Scientist: The target is a carboxymuconolactone decarboxylase-like domain-containing protein, with this sequence: MESLKEISPDFARYLIEFPFGDIYARPGLDLRQREIATIAALTALGNARPQLEVHIAAGLNVGLSQQEIIEIVMQMAVYAGFPAAINGLNAAKTVFDRHPTS

The starting nanobody, numbered sequentially along its chain, is: QVQLVESGGGSVQAGGSLRLSCVASGDTGYILVMGWFRQAPGKEREGVAALLTLYGRTYYADSVKGRFTVSLDNAKNTVYLQMNSLKPEDTALYYCAAGKRVSTGLLQPEKYDYWGQGTQVTVSA

The predicted pose of the binder on its target:
């Protein structure tokens, strides 16, 4: 985020304002539900591991449990195949190792 | 429809510590940012600390960096402000605030949608 401000301040602003000022601010889905959808989408894409790790951590912050995140990622094996789901589970393990259950 | 209730204010001597709490109720699942603000008599309300609920990232005014810590307990819908090494200049009415969107300027009061009633902090020399 901070590094992008030096390369393109407009893009860094858009990256904050459109997702979190406009889309996430819409009624109808709360932050927990939004992170469920985001984690699923990033897992299925398969090429956005840094963003997937960010959003797994965000999911924990807004009240998703580790087990809930595992279920979200595992479900993507149905739609994106086992390689994407395995990569997603590895990303989740990396984040969980940084956020041990207390 | 979010209600914010602050507590933990009081009087303390310079160098002391206080912990403020702010309990959020209502539609709290839509809150993307929580902030602490303060207003001394005759001054404009100023931002003290902010926390992005999604990422846990914190921001502080320069005057309180290293002395104040904001944190969130999601299970209790409660944001805290731990205030250490208090100075007489920290004397103010402290407000909790919440916002449903994130933009630049997280220490600007106009960026927040919901406000508490405030809790008084008095630091004597």
């Amino acid at each position: 985020m901070e590094s992008l401000k030096e390369i393109s301040p407009d893009f860094a602003r858009y990256l904050i304002e459109f997702p979190f000022g406009d889309i996430y601010a819409r009624p109808g889905l709360d932050l927990r539900q939004r992170e469920i959808a985001t984690i699923a989408a990033l897992t299925a894409l398969g090429n956005a591991r840094p963003q997937l790790e960010v959003h797994i951590a965000a999911g924990l912050n807004v009240g998703l449990s580790q087990q809930e995140i595992i279920e979200i990622v595992m479900q993507m094996a149905v739609y994106a195949g086992f390689p994407a789901a395995i990569n997603g589970l590895n990303a989740a393990k990396t984040v969980f190792d940084r956020h041990p259950t207390s | 429809q979010v209600q914010l209730v602050e507590s933990g204010g009081g009087s303390v001597q310079a160098g002391g510590s206080l912990r403020l709490s702010c309990v959020a109720s209502g539609d709290t699942g839509y809150i993307l940012v929580m902030g602490w603000f303060r207003q001394a008599p005759g001054k404009e309300r100023e931002g003290v600390a902010a926390l992005l609920t999604l990422y846990g990232r914190t921001y502080y005014a320069d005057s309180v960096k290293g002395r104040f810590t904001v944190s969130l307990d999601n299970a209790k819908n409660t944001v805290y402000l731990q205030m250490n090494s208090l100075k007489p200049e920290d004397t103010a009415l402290y407000y909790c605030a919440a916002g449903k969107r994130v933009s630049t300027g997280l220490l600007q009061p106009e960026k927040y949608d919901y406000w508490g009633q405030g809790t008084q902090v008095t630091v004597s020399a």

Colleague: All the structures and binding effects here are computed predictions, not measurements.

Scientist: Is the binder variant with L to A at position 54, Y to N at 55 and R to Y at 101 a downgrade from the start?

Colleague: Yes, a predicted downgrade. In CDR2, L54 and Y55 originally rest against target F20 and A58, while R101 in CDR3 hydrogen-bonds to target G21's backbone. The variant cannot be placed reliably, and no single substitution can be blamed.

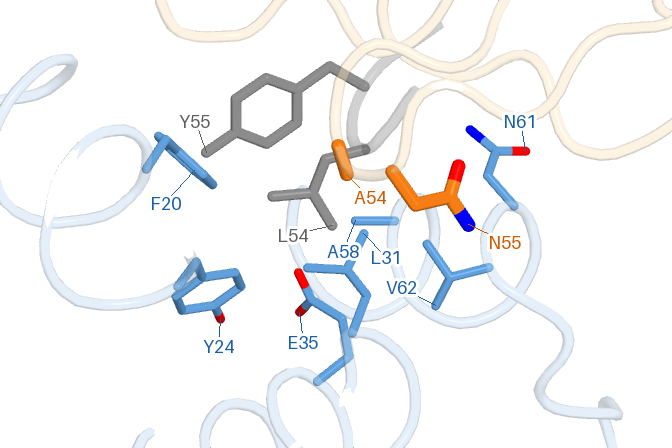
L to A at 54 and Y to N at 55 near target F20, Y24 and A58, with old side chains gray, new ones orange and target residues blue. Each close-up shows one of several predicted models, with close polar atoms joined by dashes; the text counts only contacts that most of the models share.

Scientist: Does G to V at position 29 sacrifice binding strength?

Colleague: Yes, predicted strength drops. This CDR1 glycine forms a backbone hydrogen bond with target L31. With valine the binding arrangement is uncertain; perhaps its branching strains the loop.

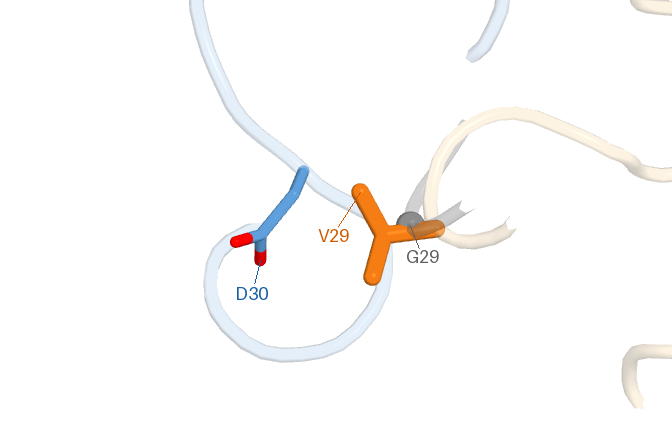
G to V at 29 beside target D30.

Scientist: Is Y to F at position 30 beneficial for engaging the target?

Colleague: No, it is predicted to be inconsequential. Either ring lies against the target loop at P27, L29 and D30, so the hydroxyl seems dispensable. Y30 stays.

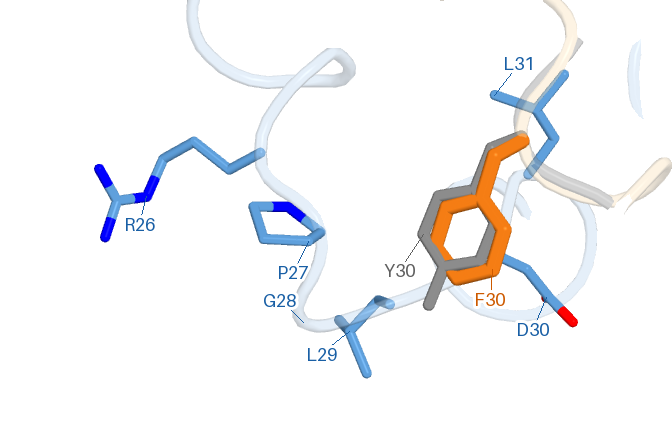
Y to F at 30 beside target P27, L29 and D30.

Scientist: Should I expect L to V at position 32 to leave binding intact, or change it?

Colleague: Expect a change for the worse. L32 in CDR1 touches target F20, Y24 and L31. The variant has no dependable placement, possibly because valine is too short to reach them.

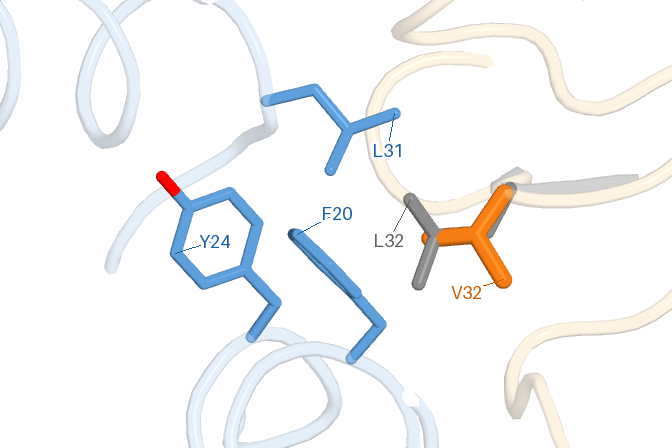
L to V at 32 near target F20, Y24 and L31.

Scientist: Do G to D at position 29, Y to R at 55 and V to W at 102 strengthen the binder's hold?

Colleague: No, predicted binding weakens. V102 in CDR3 originally contacts target I16 and F20, and pairs with F20's backbone. Added charge or bulk could be responsible, but the new contacts are unresolved.

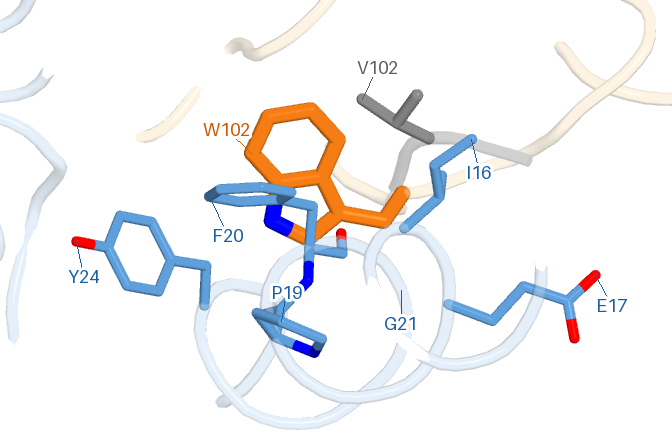
V to W at 102, laid onto the earlier design's pose, near target I16, F20 and G21.

Scientist: Should L to K at position 54 be considered a downgrade?

Colleague: Yes, by prediction, and its docking is unclear. L54 nestles among target F20, Y24, E35 and A58. Although E35 is acidic, these mostly nonpolar surroundings probably disfavor lysine's charge.

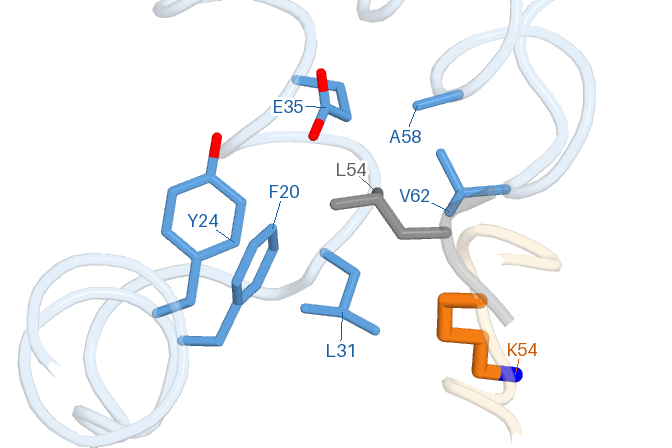
L to K at 54 among target F20, Y24, E35 and A58.

Scientist: Do L to Q at position 54, Y to L at 55 and V to Y at 102 cost binding strength?

Colleague: Yes, they are predicted to. All three original residues touch target F20, so that shared packing may be disturbed, but no trustworthy complex emerges to show how.

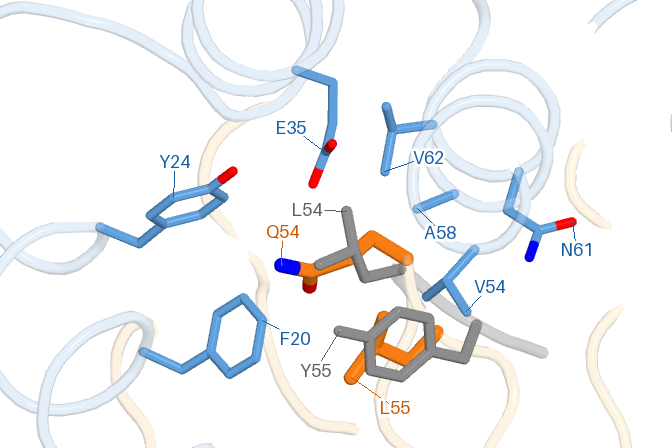
L to Q at 54 and Y to L at 55 near target F20, V54 and A58.

Scientist: Can Y to L at position 30 be regarded as beneficial?

Colleague: No, it is computed to be detrimental, leaving the binder's position in doubt. Since phenylalanine is tolerated, target P27, L29 and D30 may favor a flat ring over a branched chain.

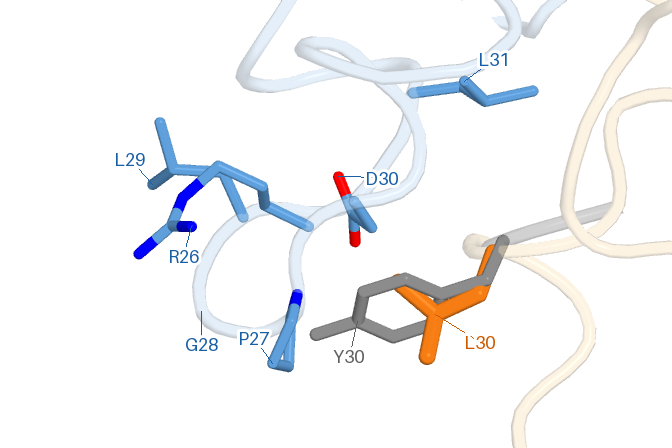
Y to L at 30 beside target P27, L29 and D30.

Scientist: Does Y to F at position 55 leave binding intact, or change it?

Colleague: It changes predicted binding greatly for the better, giving the best design so far. The ring still meets target F20, V54 and A58, and binder R57 gains packing against target E2. Removing the hydroxyl plausibly avoids the cost of burying a polar group in a greasy patch.

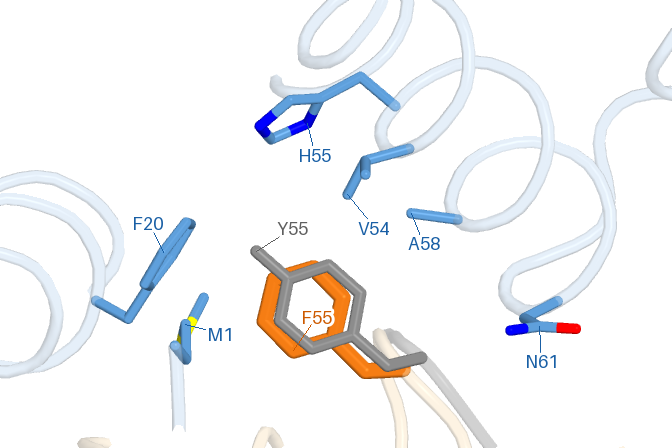
Y to F at 55 near target F20, V54 and A58.

Scientist: Does F to M at position 55 then tighten the hold?

Colleague: No, modelled binding gets weaker. Methionine keeps target F20 and V54 but loses A58, and new contacts from binder R57, N74 and V102 don't compensate. A rigid ring seems to fill this space better.

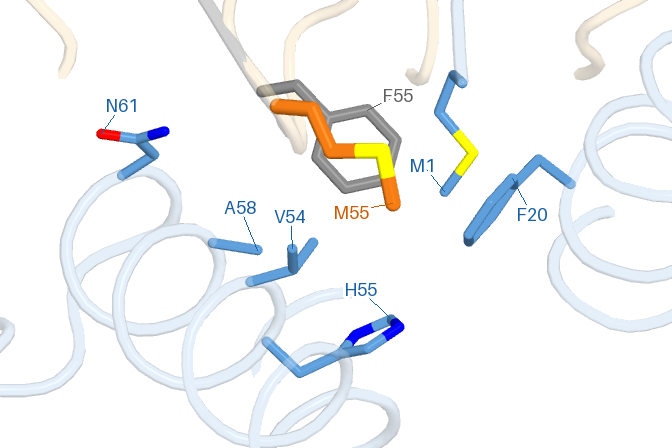
F to M at 55 near target F20, V54 and A58.

Scientist: Is L to S at position 54 a step down from the best design so far?

Colleague: Yes, a large predicted step down, with no convincing docked structure. Small, polar serine presumably cannot replace leucine's packing against target F20, Y24 and A58.

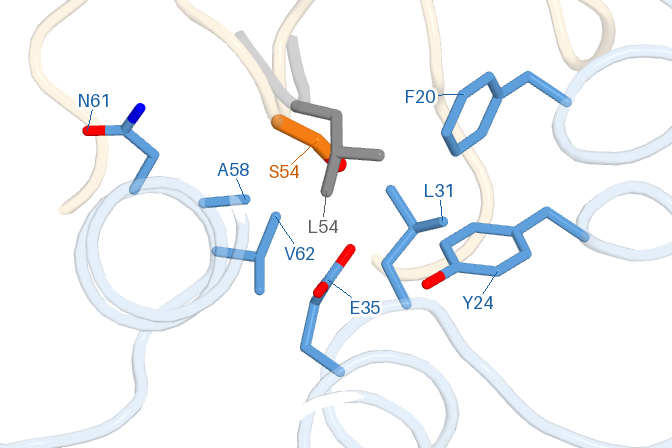
L to S at 54 among target F20, Y24 and A58.

Scientist: Is strength sacrificed by Y to F at position 30, L to V at 54 and R to L at 101?

Colleague: Yes, predicted strength falls sharply, and the interface is unresolved. F30 alone was neutral earlier, so suspicion falls on shortening L54 or removing R101, which now forms a salt bridge with target D22.

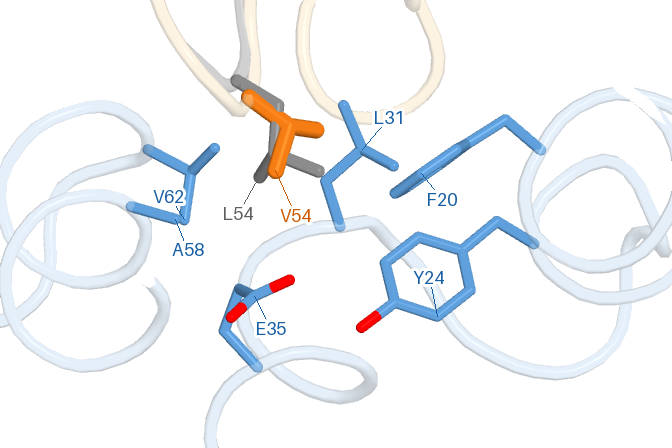
L to V at 54 among target F20, Y24 and A58.

Scientist: Does R to T at position 101 help engage the target?

Colleague: No, it is predicted to hurt. Threonine still touches target G21, but loses the hydrogen bond to its backbone and the salt bridge with D22. Arginine's reach and charge both appear useful.

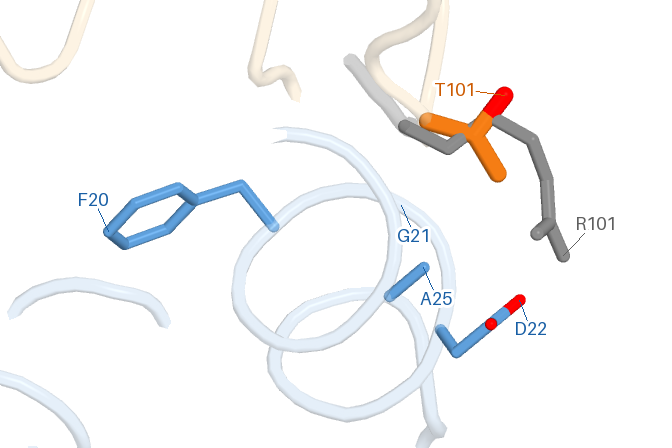
R to T at 101 near target G21 and D22.

Scientist: Should I expect L to Q at position 32 to alter binding?

Colleague: Yes, expect an improvement, making this the best design so far. Glutamine preserves the packing on target F20 and L31 and adds a hydrogen bond to F20's backbone, while binder F55 gains contact with target H55. A polar tip probably works here because it finds a partner.

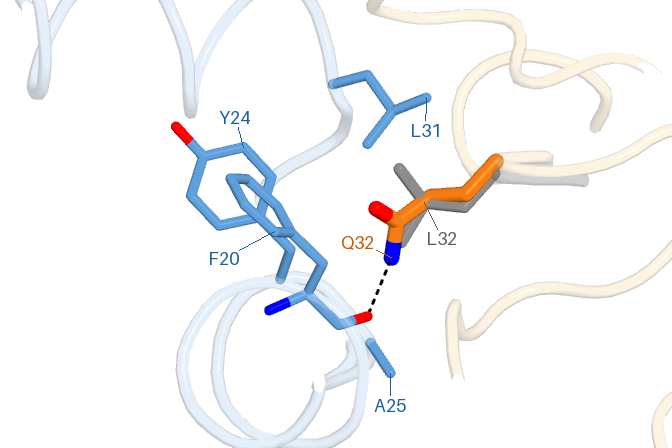
L to Q at 32 near target F20 and L31.

Scientist: Does L to I at position 54 strengthen the grip?

Colleague: No, the predicted grip weakens. Isoleucine keeps target Y24, A58 and V62 and the backbone-mediated hydrogen bond to N61, but trades F20 and E35 for L31. The two side chains are equal in size, so shape seems to matter.

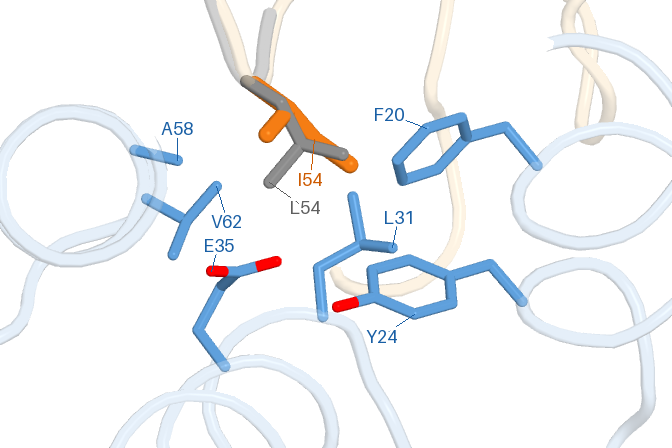
L to I at 54 among target F20, Y24, L31 and A58.

Scientist: Is the variant with G to L at position 29, R to L at 101 and S to P at 103 a downgrade?

Colleague: Yes, a computed downgrade. Binder L29 keeps its backbone bond and touches target D30, L101 moves onto target I16 and F20, and P103 meets target R13, I16 and E17. However, R101's bonds to target G21 and D22 disappear, as does V102's backbone pairing with target F20. Those losses may outweigh the added packing.

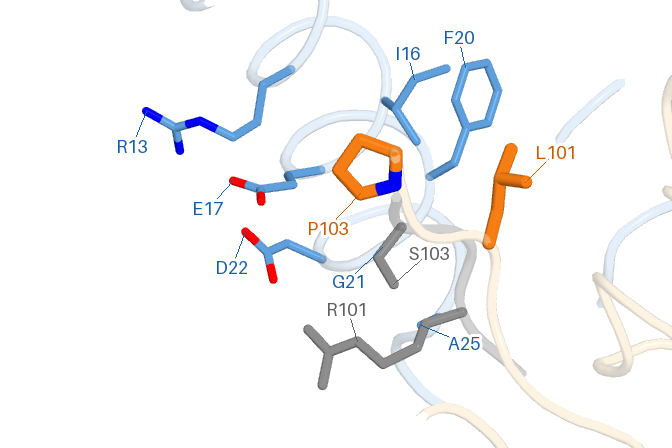
R to L at 101 and S to P at 103 near target R13, I16, F20 and D22.

Scientist: Does I to V at position 31 give up any strength?

Colleague: No, predicted strength is preserved. Either side chain only grazes target L31, so trimming it probably removes little. I31 is retained.

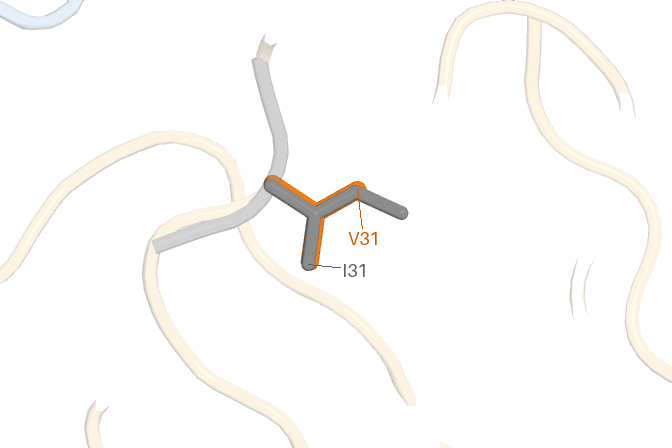
I to V at 31, with no target residue close enough to draw.

Scientist: Are G to Y at position 56, V to L at 102 and T to V at 104 beneficial?

Colleague: Yes, together they are predicted to be, and all three carry forward. Y56 in CDR2 leans on target N61, which glycine scarcely reached. L102 keeps its packing and backbone bond with target F20 but gives up I16 and G21. Where T104 only brushed target E17, V104 hydrogen-bonds to it through its own backbone and contacts target R13. The broader footprint may explain the gain, though no substitution is isolated.

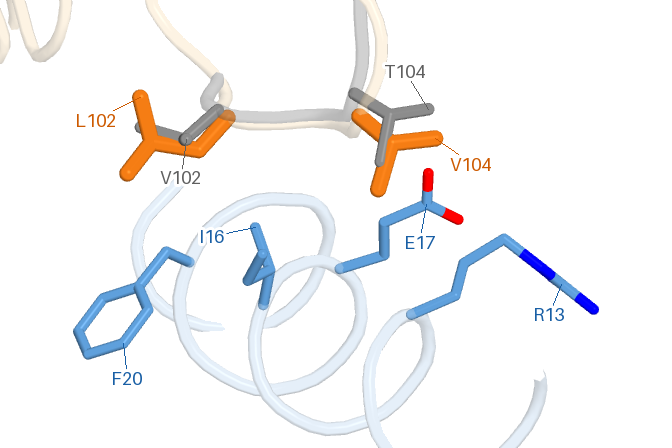
V to L at 102 and T to V at 104 near target R13, I16, E17 and F20.

Scientist: Does T to V at position 53 leave binding intact, or change it?

Colleague: Predicted binding stays intact. Both similarly sized residues make only glancing contact with target N61 and V62, so the hydroxyl seems unimportant. T53 stays.

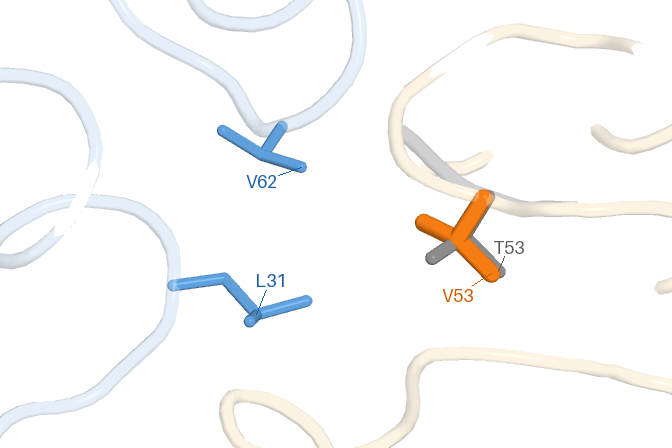
T to V at 53 near target L31 and V62.

Scientist: Which design is best overall?

Colleague: The one carrying Q32, F55, Y56, L102 and V104. It is predicted to bind far better than the start, with a confidently modelled interface: QVQLVESGGGSVQAGGSLRLSCVASGDTGYIQVMGWFRQAPGKEREGVAALLTLFYRTYYADSVKGRFTVSLDNAKNTVYLQMNSLKPEDTALYYCAAGKRLSVGLLQPEKYDYWGQGTQVTVSA

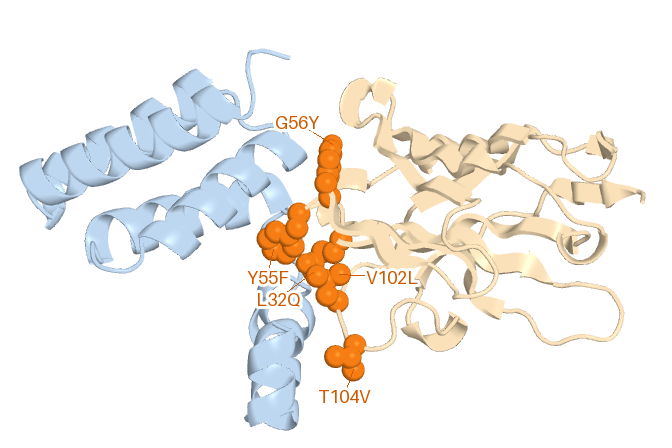
The whole final complex, with the target pale blue, the binder pale orange and side chains that differ from the start as orange spheres.

Scientist: What does this target want from a binder?

Colleague: The predictions favor surrounding target F20 with well-fitted side chains: leucine at binder position 54, phenylalanine at 55, and glutamine at 32 to bond with F20's backbone. Around that core, they favor an aromatic ring at 30 and arginine at 101 for target G21 and D22. Backbone hydrogen bonds from G29 and L102 anchor the loops, and framework N74 bonds to target N61's backbone. Y56, L102 and V104 are supported only as a set, while 31 and 53 tolerate conservative changes.

The predictions argue against shrinking, charging or reshaping L54, putting tyrosine or methionine at 55, using valine at 29 or 32, and giving up the ring at 30 or the arginine at 101.